# Editing a minibinder against a SiaC family protein

The target is a SiaC family regulatory phosphoprotein domain-containing protein from Bacteroidota.

Target sequence: MEPLRIKSAIDTPEVSFDPGTLRFCISGISHPENAKEFYTKLLVWLDEFFEKNQDKQAEPITLDLNFRYINSTSYKYLREVLRKLTVFHKKGFNIQIVWQYQVEDEDLLEEGQILLSLPDIKLNHQFISYE

Starting binder: MPKFKTKEEALEYLLRQAKTRKRAIREEARQAAANGGEPVTEDELQDAKEIMENALTKYMKKIRNQ

Folding the sequences together gives this model.
């Protein structure tokens, strides 16, 4: 299965989902003109990944989220990504979320705390600050 | 919109404006709830933030086209 690689642009994040290492990363600025079109690529790739990897993995699948900024439409689609991961977590996949934030960016931390505490999201997670 | 030397400077300005506006919306919702209004759901709050962010779309297009 091929990795998902999307290069960053001025208003869209870099995406690197590697099925070999089990590291799925989204980083940068998310303010796309069409958030549905952008994030549907991720959702479709994830559907294929879990279909082809029905044997549960001993090593965790890590979604590493390192946004500089995430707009509200991107936030809604990120919630859909996390809901999809919750479904597979309930089926026994070992999934963890890492939410990175600059230490002074209180609003980004709060957005991650709220999102990962929503009742339809049930995933192991941690928040990691950086300077 | 102020004039900037680089796309990076223009983007940094717009991100600060967007973050400030998002914080103001959340604070207003928090104050309304404290004053006995109905609580605002996270979906409603994100919808309100989206409306404000659409007002910034004109400036994001300018950055993309520089």
């Amino acid at each position: 299965m091929e990795p998902l690689r999307i290069k960053s642009a001025i208003d869209t994040p870099e995406v690197s989902f590697d099925p070999g290492t089990l590291r799925f990363c989204i980083s940068g600025i998310s303010h796309p003109e069409n958030a549905k079109e952008f994030y549907t690529k991720l959702l479709v790739w994830l559907d294929e990944f879990f279909e082809k990897n029905q044997d549960k993995q001993a090593e965790p699948i890590t979604l590493d989220l390192n946004f500089r900024y995430i707009n509200s439409t991107s936030y809604k689609y990120l919630r859909e990504v996390l809901r999809k991961l919750t479904v597979f977590h309930k089926k026994g996949f070992n999934i963890q979320i890492v939410w990175q934030y600059q230490v002074e960016d209180e609003d980004l931390l709060e957005e991650g705390q709220i999102l990962l505490s929503l009742p339809d999201i049930k995933l192991n997670h941690q928040f990691i600050s950086y300077e | 919109m102020p004039k900037f030397k680089t796309k990076e400077e223009a983007l940094e300005y717009l991100l600060r404006q967007a973050k400030t506006r998002k914080r103001a919306i959340r604070e207003e919702a928090r104050q309304a709830a404290a004053n006995g209004g109905e609580p605002v759901t996270e979906d409603e709050l994100q919808d309100a933030k989206e409306i404000m962010e659409n007002a910034l779309t004109k400036y994001m297009k300018k950055i993309r086209n520089q």

All structures here are computer models, and the effects on binding are predicted from them rather than measured.

## Helix 2 and the target's Ile10 loop

The first variant changes binder Glu50 to Asp and Glu53 to Ile. What this pair does, basically, is reduce predicted binding. The edits shorten one acidic side chain on helix 2 and make another hydrophobic. Neither design settles into a reliable pose, so contacts cannot explain the drop. The starting sequence stays.

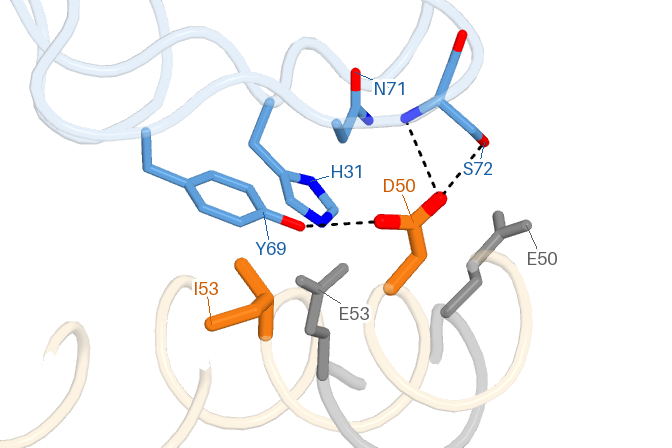
Glu53 to Ile and Glu50 to Asp near target His31, Tyr69, Asn71 and Ser72, with the old binder laid onto the new pose (old side chains gray, new ones orange, target residues blue). These views use one predicted model apiece and draw its polar contacts as dashes; the discussion ignores those that don't recur across predictions.

Arg21 to Glu with Ile63 to Leu is evaluated next, and the computed call is favorable. The binder now has a defined pose, in which Leu63 on helix 2 rests against target Ile10, a natural hydrophobic partner. Glu21 on helix 1 makes no lasting target contact. Either edit could be responsible, and both carry forward.

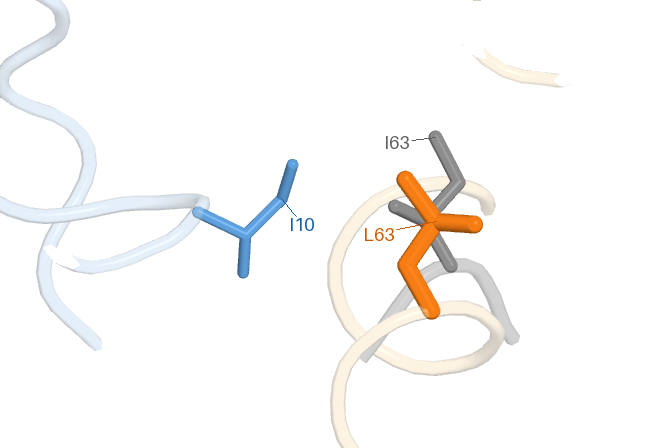
Ile63 to Leu beside target Ile10.

## Around the target's Arg68, Tyr69 and Ser72

In the Leu15 to Phe variant, the binder's predicted hold on the target is stronger. Leu15 on helix 1 touches only target Tyr69, whereas Phe also reaches Ile29 and Arg68. The broad ring probably covers this patch more fully. Binder Glu8 gains a salt bridge to Arg68 and binder Lys22 a hydrogen bond to Tyr69, although binder Arg23 loses its bridge to target Glu106. Phe15 joins the best design so far.

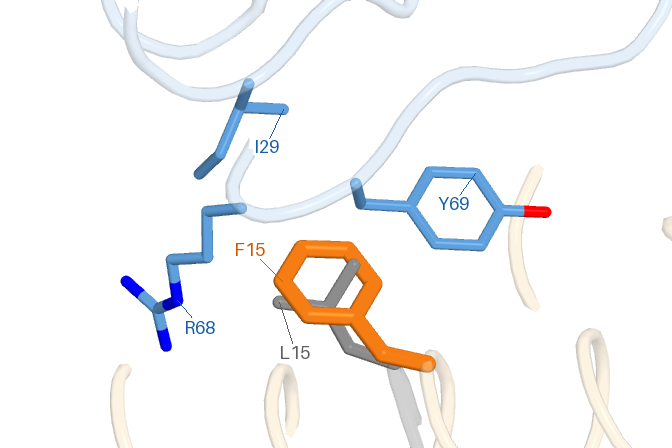
Leu15 to Phe among target Ile29, Arg68 and Tyr69.

If Asp43 to Glu and Lys49 to Glu are applied, binding is expected to go down sharply. On helix 2, Asp43 grazes target Lys76 and Arg79, while Glu43 keeps no regular contact. Lys49 only brushes target Ser72, and Glu49 hydrogen-bonds to it. However, binder Glu8 and Phe15 both let go of target Arg68. Reversing a charge near target Glu111 may contribute, but the edits cannot be separated. Both are dropped.

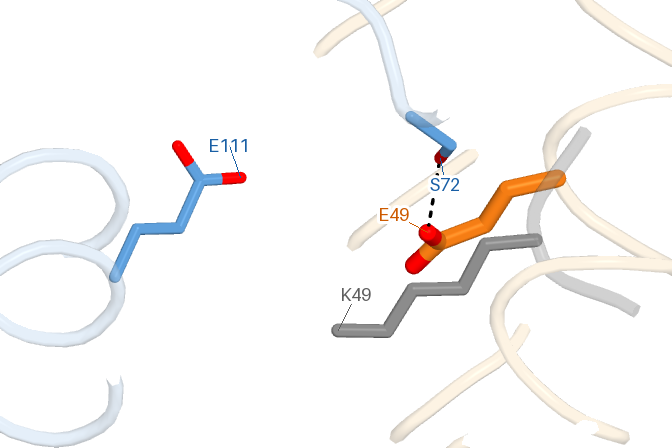
Lys49 to Glu near target Ser72 and Glu111.

## Helix 1 and the target's Ile10

For Lys7 to Gln with Gln31 to Arg, the predicted call is: better. Both sit on helix 1. Lys7 has no consistent contact and Gln7 just skims target Ile10, while position 31 stays disengaged before and after. Binder Gln46 even loses a hydrogen bond to target Ser72, so the contacts do not explain this result. Both edits are kept.

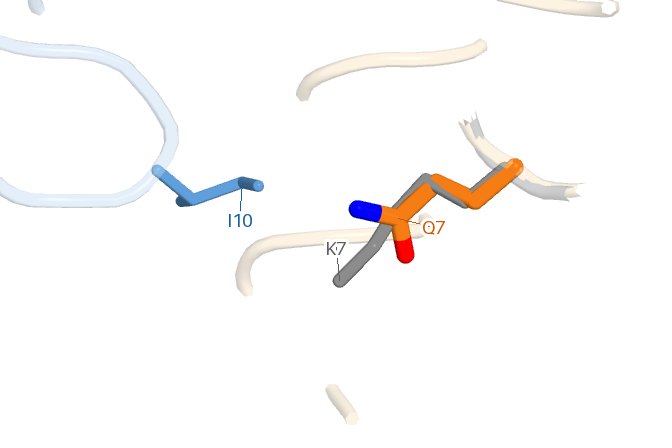
Lys7 to Gln near target Ile10.

The Gln7 to Phe variant looks, in the model, like a much worse binder than the best design so far. The ring makes fuller contact with target Ile10, and binder Glu8 and Leu11 now touch it too. Meanwhile, Glu8 and Phe15 lose target Arg68, and binder Lys19 loses target Asp107. The local gain seems to shift helix 1 away from more useful partners. Gln7 stays.

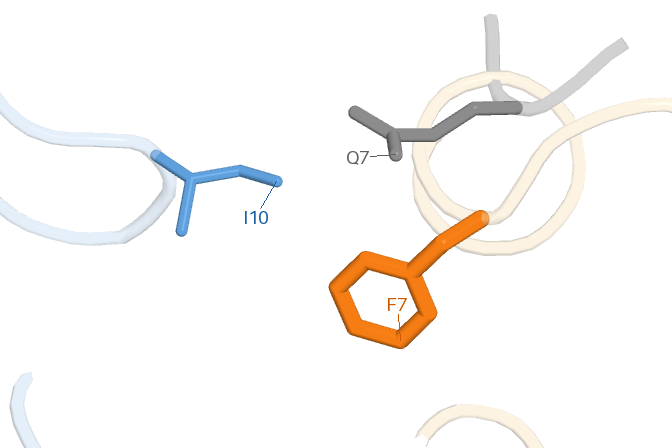
Gln7 to Phe beside target Ile10.

## Helix 2, from the target's His31 to Tyr75

What Leu14 to Ile with Thr57 to Ser does is cut predicted binding steeply. Leu14 on helix 1 has no regular target contact, but Thr57 on helix 2 both hydrogen-bonds to target His31 and sits against it. Ser keeps the hydroxyl and loses the methyl group, while the beta-branched Ile is less comfortable in a helix than Leu. Either could explain why no dependable pose emerges, and neither is kept.

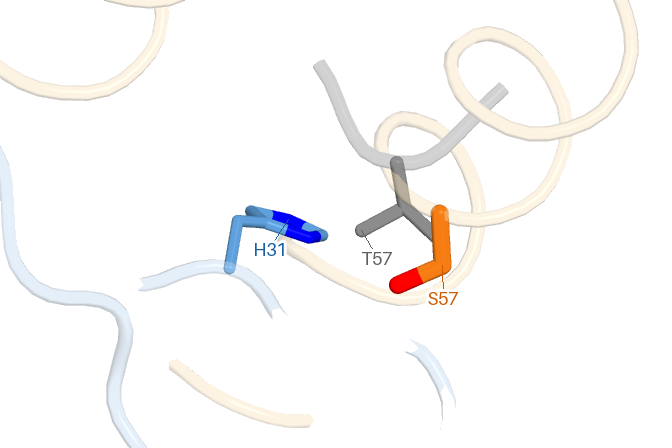
Thr57 to Ser beside target His31.

Gln46 to Phe with Arg64 to Tyr gets a strongly unfavorable computed call. Gln46 lies against target Tyr75 and Lys76. Arg64, near the end of helix 2, forms salt bridges with target Asp11 and Glu33 and a hydrogen bond to the His31 backbone. The variant has no trustworthy pose. Tyr cannot supply Arg's charge, which is a plausible cause, though Phe46 may also be too bulky. Both edits are discarded.

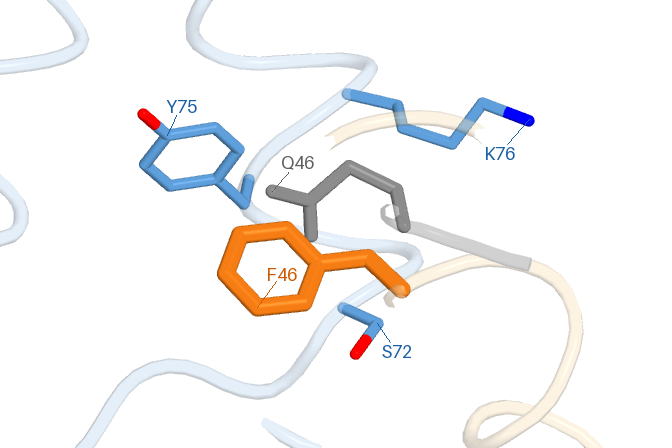
Gln46 to Phe near target Ser72, Tyr75 and Lys76.

## The target's Tyr75 helix and its surroundings

With Glu42 to Leu and Gln46 to Asn, the binder's modelled grip is stronger. Glu42 touches only target Leu118, while Leu also nestles against Tyr75 and Arg79. A hydrophobic side chain plausibly suits this surface of ring and aliphatic carbons. The shorter Asn46 trades Gln's firmer contact for a light touch on target Ser72, Tyr75 and Lys76. On helix 1, Lys22 gains a salt bridge to target Asp107 as Arg23 loses one. The pair becomes part of the best design so far, with the credit undivided.

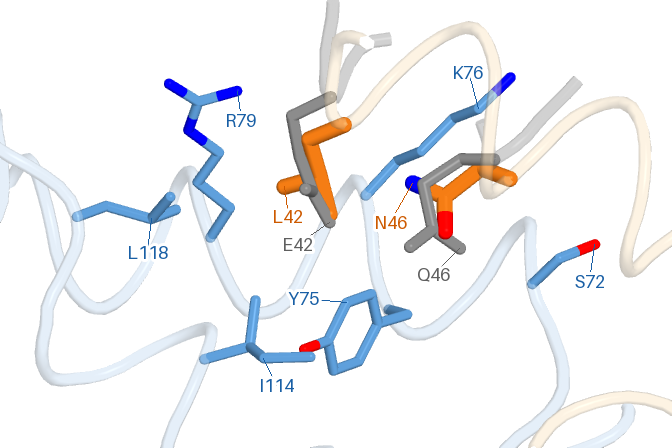
Glu42 to Leu and Gln46 to Asn, with target Ser72, Tyr75, Lys76, Arg79, Ile114 and Leu118.

Apply Ala18 to Ser and Leu42 to Glu, and predicted binding falls a long way. Ser18 on helix 1 keeps Ala's contact with target Tyr69 and adds a hydrogen bond, but binder Lys22 stops leaning on that tyrosine and loses its bridge to target Asp107. Glu42 gives up target Tyr75 and Arg79, keeping only Leu118. This fits a preference for Leu at 42, although Ser18 may share the blame. Both edits are dropped.

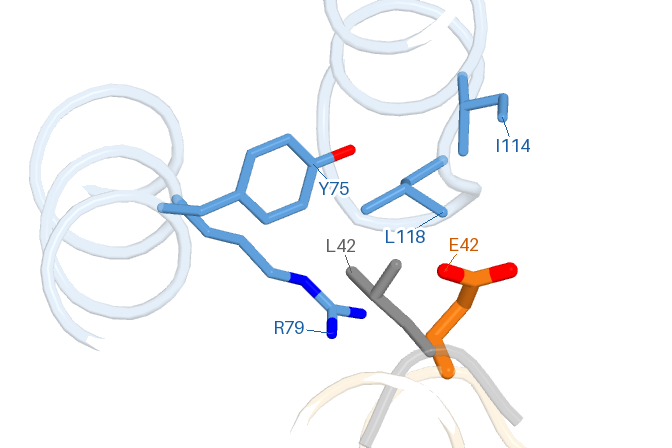
Leu42 to Glu near target Tyr75, Arg79, Ile114 and Leu118.

For Lys49 to Ile with Thr57 to Ser, the predicted call is: much worse. Lys49 now forms a salt bridge with target Glu111, whereas the uncharged Ile only grazes Ser72. Ser57 fails to hold target His31 as Thr does. Binder Glu8 and Phe15 again slip off target Arg68. Each edit removes an interaction, so either or both could matter, and neither carries forward.

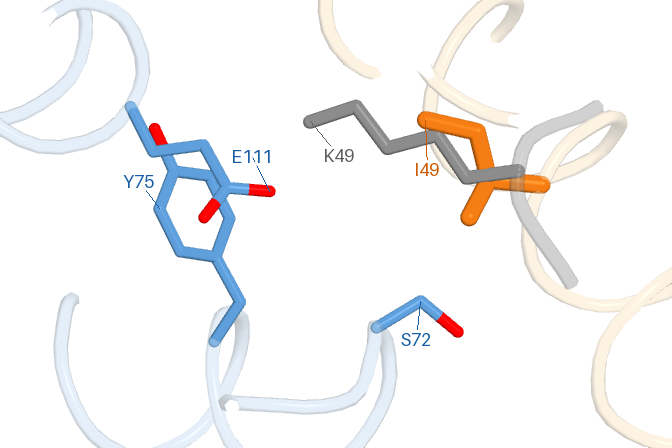
Lys49 to Ile near target Ser72, Tyr75 and Glu111.

The Asn46 to Gln variant is modelled as a far weaker binder than the best design so far. Locally it seems attractive, since Gln hydrogen-bonds to target Ser72 and presses on Ser72, Tyr75 and Lys76, which Asn only brushes. But binder Glu53 loses its hydrogen bond to Ser72 and its close fit against target Tyr69, and binder Arg23 no longer rests on target Glu110. The extra methylene may disturb how the helices sit. This single edit shows that the predictions prefer Asn here, at least alongside Leu42, and Asn stays.

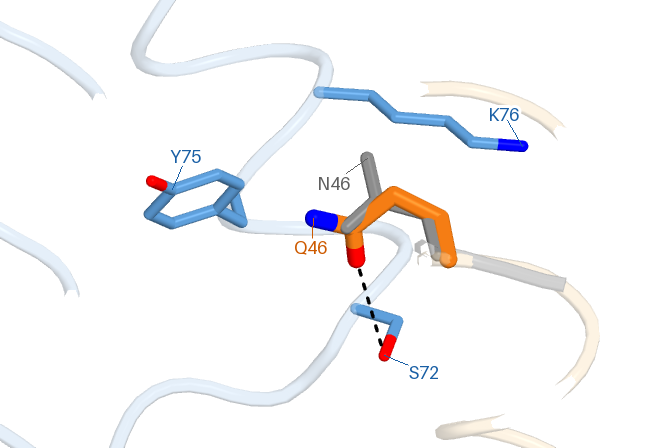
Asn46 to Gln beside target Ser72, Tyr75 and Lys76.

What Glu12 to Asp with Asn46 to Gln does, basically, is reduce expected binding by a wide margin. Asp12 on helix 1 preserves Glu's salt bridge to target Arg68. Gln46 again engages target Tyr75 and Lys76, this time bonding to the Ser72 backbone, and binder Arg23 again stops resting on target Glu110. Gln46 alone produces a large drop, so this says little about Asp12. Neither edit is kept.

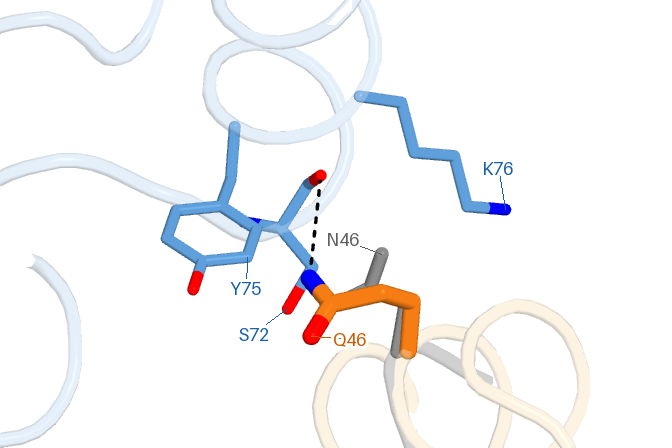
Asn46 to Gln in the variant with Asp12, beside target Ser72, Tyr75 and Lys76.

## The target's acidic stretch and His31 loop

Lys19 to Arg with Lys49 to Ile is evaluated, and the prediction is strongly unfavorable. Lys19 on helix 1 bonds to the backbone of target Arg68, lies along Tyr69 and Asp107, and forms a salt bridge with Asp105. Arg keeps the charge, but its wider tip may not fit. Ile49 also removes the bridge to target Glu111. With no convincing pose, the cause stays open, and both lysines remain.

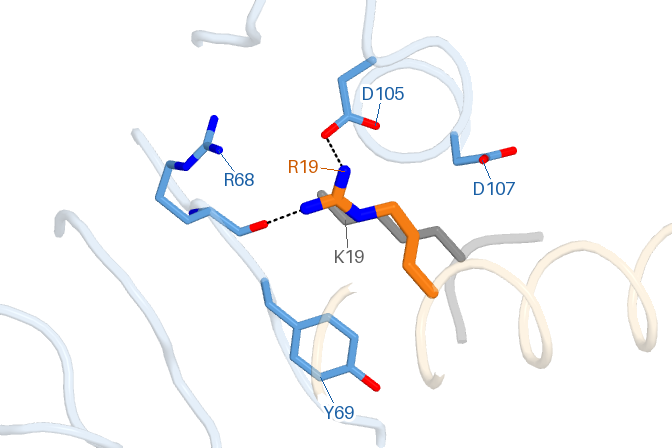
Lys19 to Arg among target Arg68, Tyr69, Asp105 and Asp107.

In the variant with Arg26 to Leu and Leu56 to Pro, the computed hold is much weaker. Arg26 on helix 1 pairs with target Asp107, Glu110 and Glu111 and touches Ile114, while Leu56 rests on target His31 and Tyr69. Leu cannot form those salt bridges, and proline tends to break a helix. Either could account for the loss of a defined pose, and both edits are dropped.

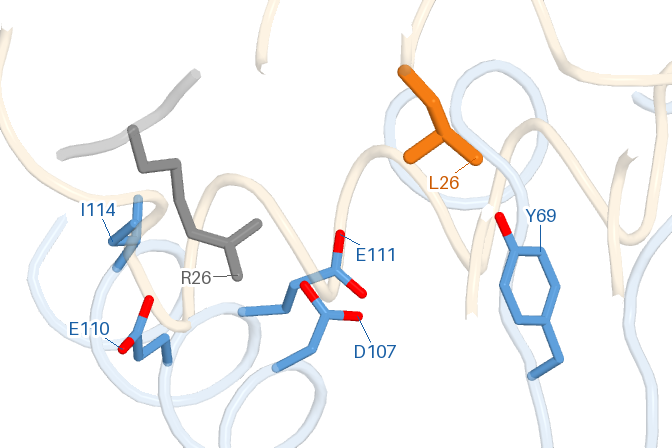
Arg26 to Leu near target Tyr69, Asp107, Glu110, Glu111 and Ile114, with the variant laid onto the earlier design's pose.

If Met60 to His and Arg64 to Ile are applied, predicted binding goes down sharply. Met60 lies against target His31, and Arg64 hydrogen-bonds to that histidine and forms a salt bridge with target Asp11. His is more polar and less flexible than Met, and Ile offers neither charge nor side-chain hydrogen bonds. No reliable pose forms, as with Tyr64, though neither variant isolates position 64. Both edits are discarded.

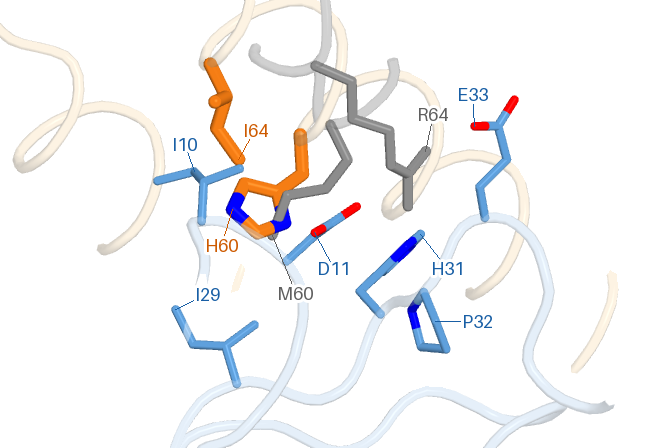
Arg64 to Ile and Met60 to His near target Ile10, Asp11, His31 and Glu33, with the variant laid onto the earlier design's pose.

## The whole interface

The best design overall carries Lys7 to Gln, Leu15 to Phe, Arg21 to Glu, Gln31 to Arg, Glu42 to Leu, Gln46 to Asn and Ile63 to Leu. It is predicted to bind far better than the start, with a confidently modelled interface.

Final binder: MPKFKTQEEALEYLFRQAKTEKRAIREEARRAAANGGEPVTLDELNDAKEIMENALTKYMKKLRNQ

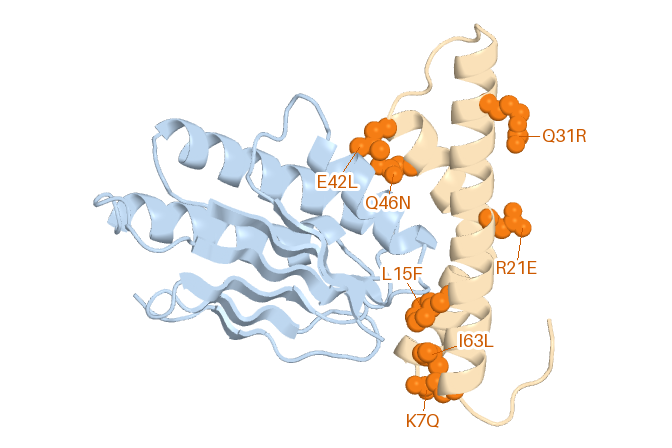
The final complex, with the target pale blue, the binder pale orange and side chains that differ from the start as orange spheres.

On helix 1, the predictions favor an aromatic ring at 15 against target Ile29, Arg68 and Tyr69, with acids at 8 and 12 facing Arg68 and a small Ala18 against Tyr69. Binder Lys19, Lys22, Arg23, Arg26 and Arg30 supply positive charge for the target's acidic stretch from Asp105 to Glu111.

On helix 2, they favor hydrophobic Leu42 by target Tyr75 and Leu118, a short Asn46, Lys49 opposite Glu111, and Glu53 hydrogen-bonding to Tyr69 and Ser72. Binder Leu56, Thr57 and Met60 surround target His31, Leu63 meets Ile10, and Arg64 pairs with Asp11. The preferences for Phe15 and Asn46 rest on single edits, while the others are inferred from contacts and paired edits.

The predictions argue against stripping positive charge from the binder where it faces target acids, trimming Thr57, or putting proline in helix 2. They also disfavor Phe at 7 and Gln at 46, where extra local contact comes with losses elsewhere in the interface.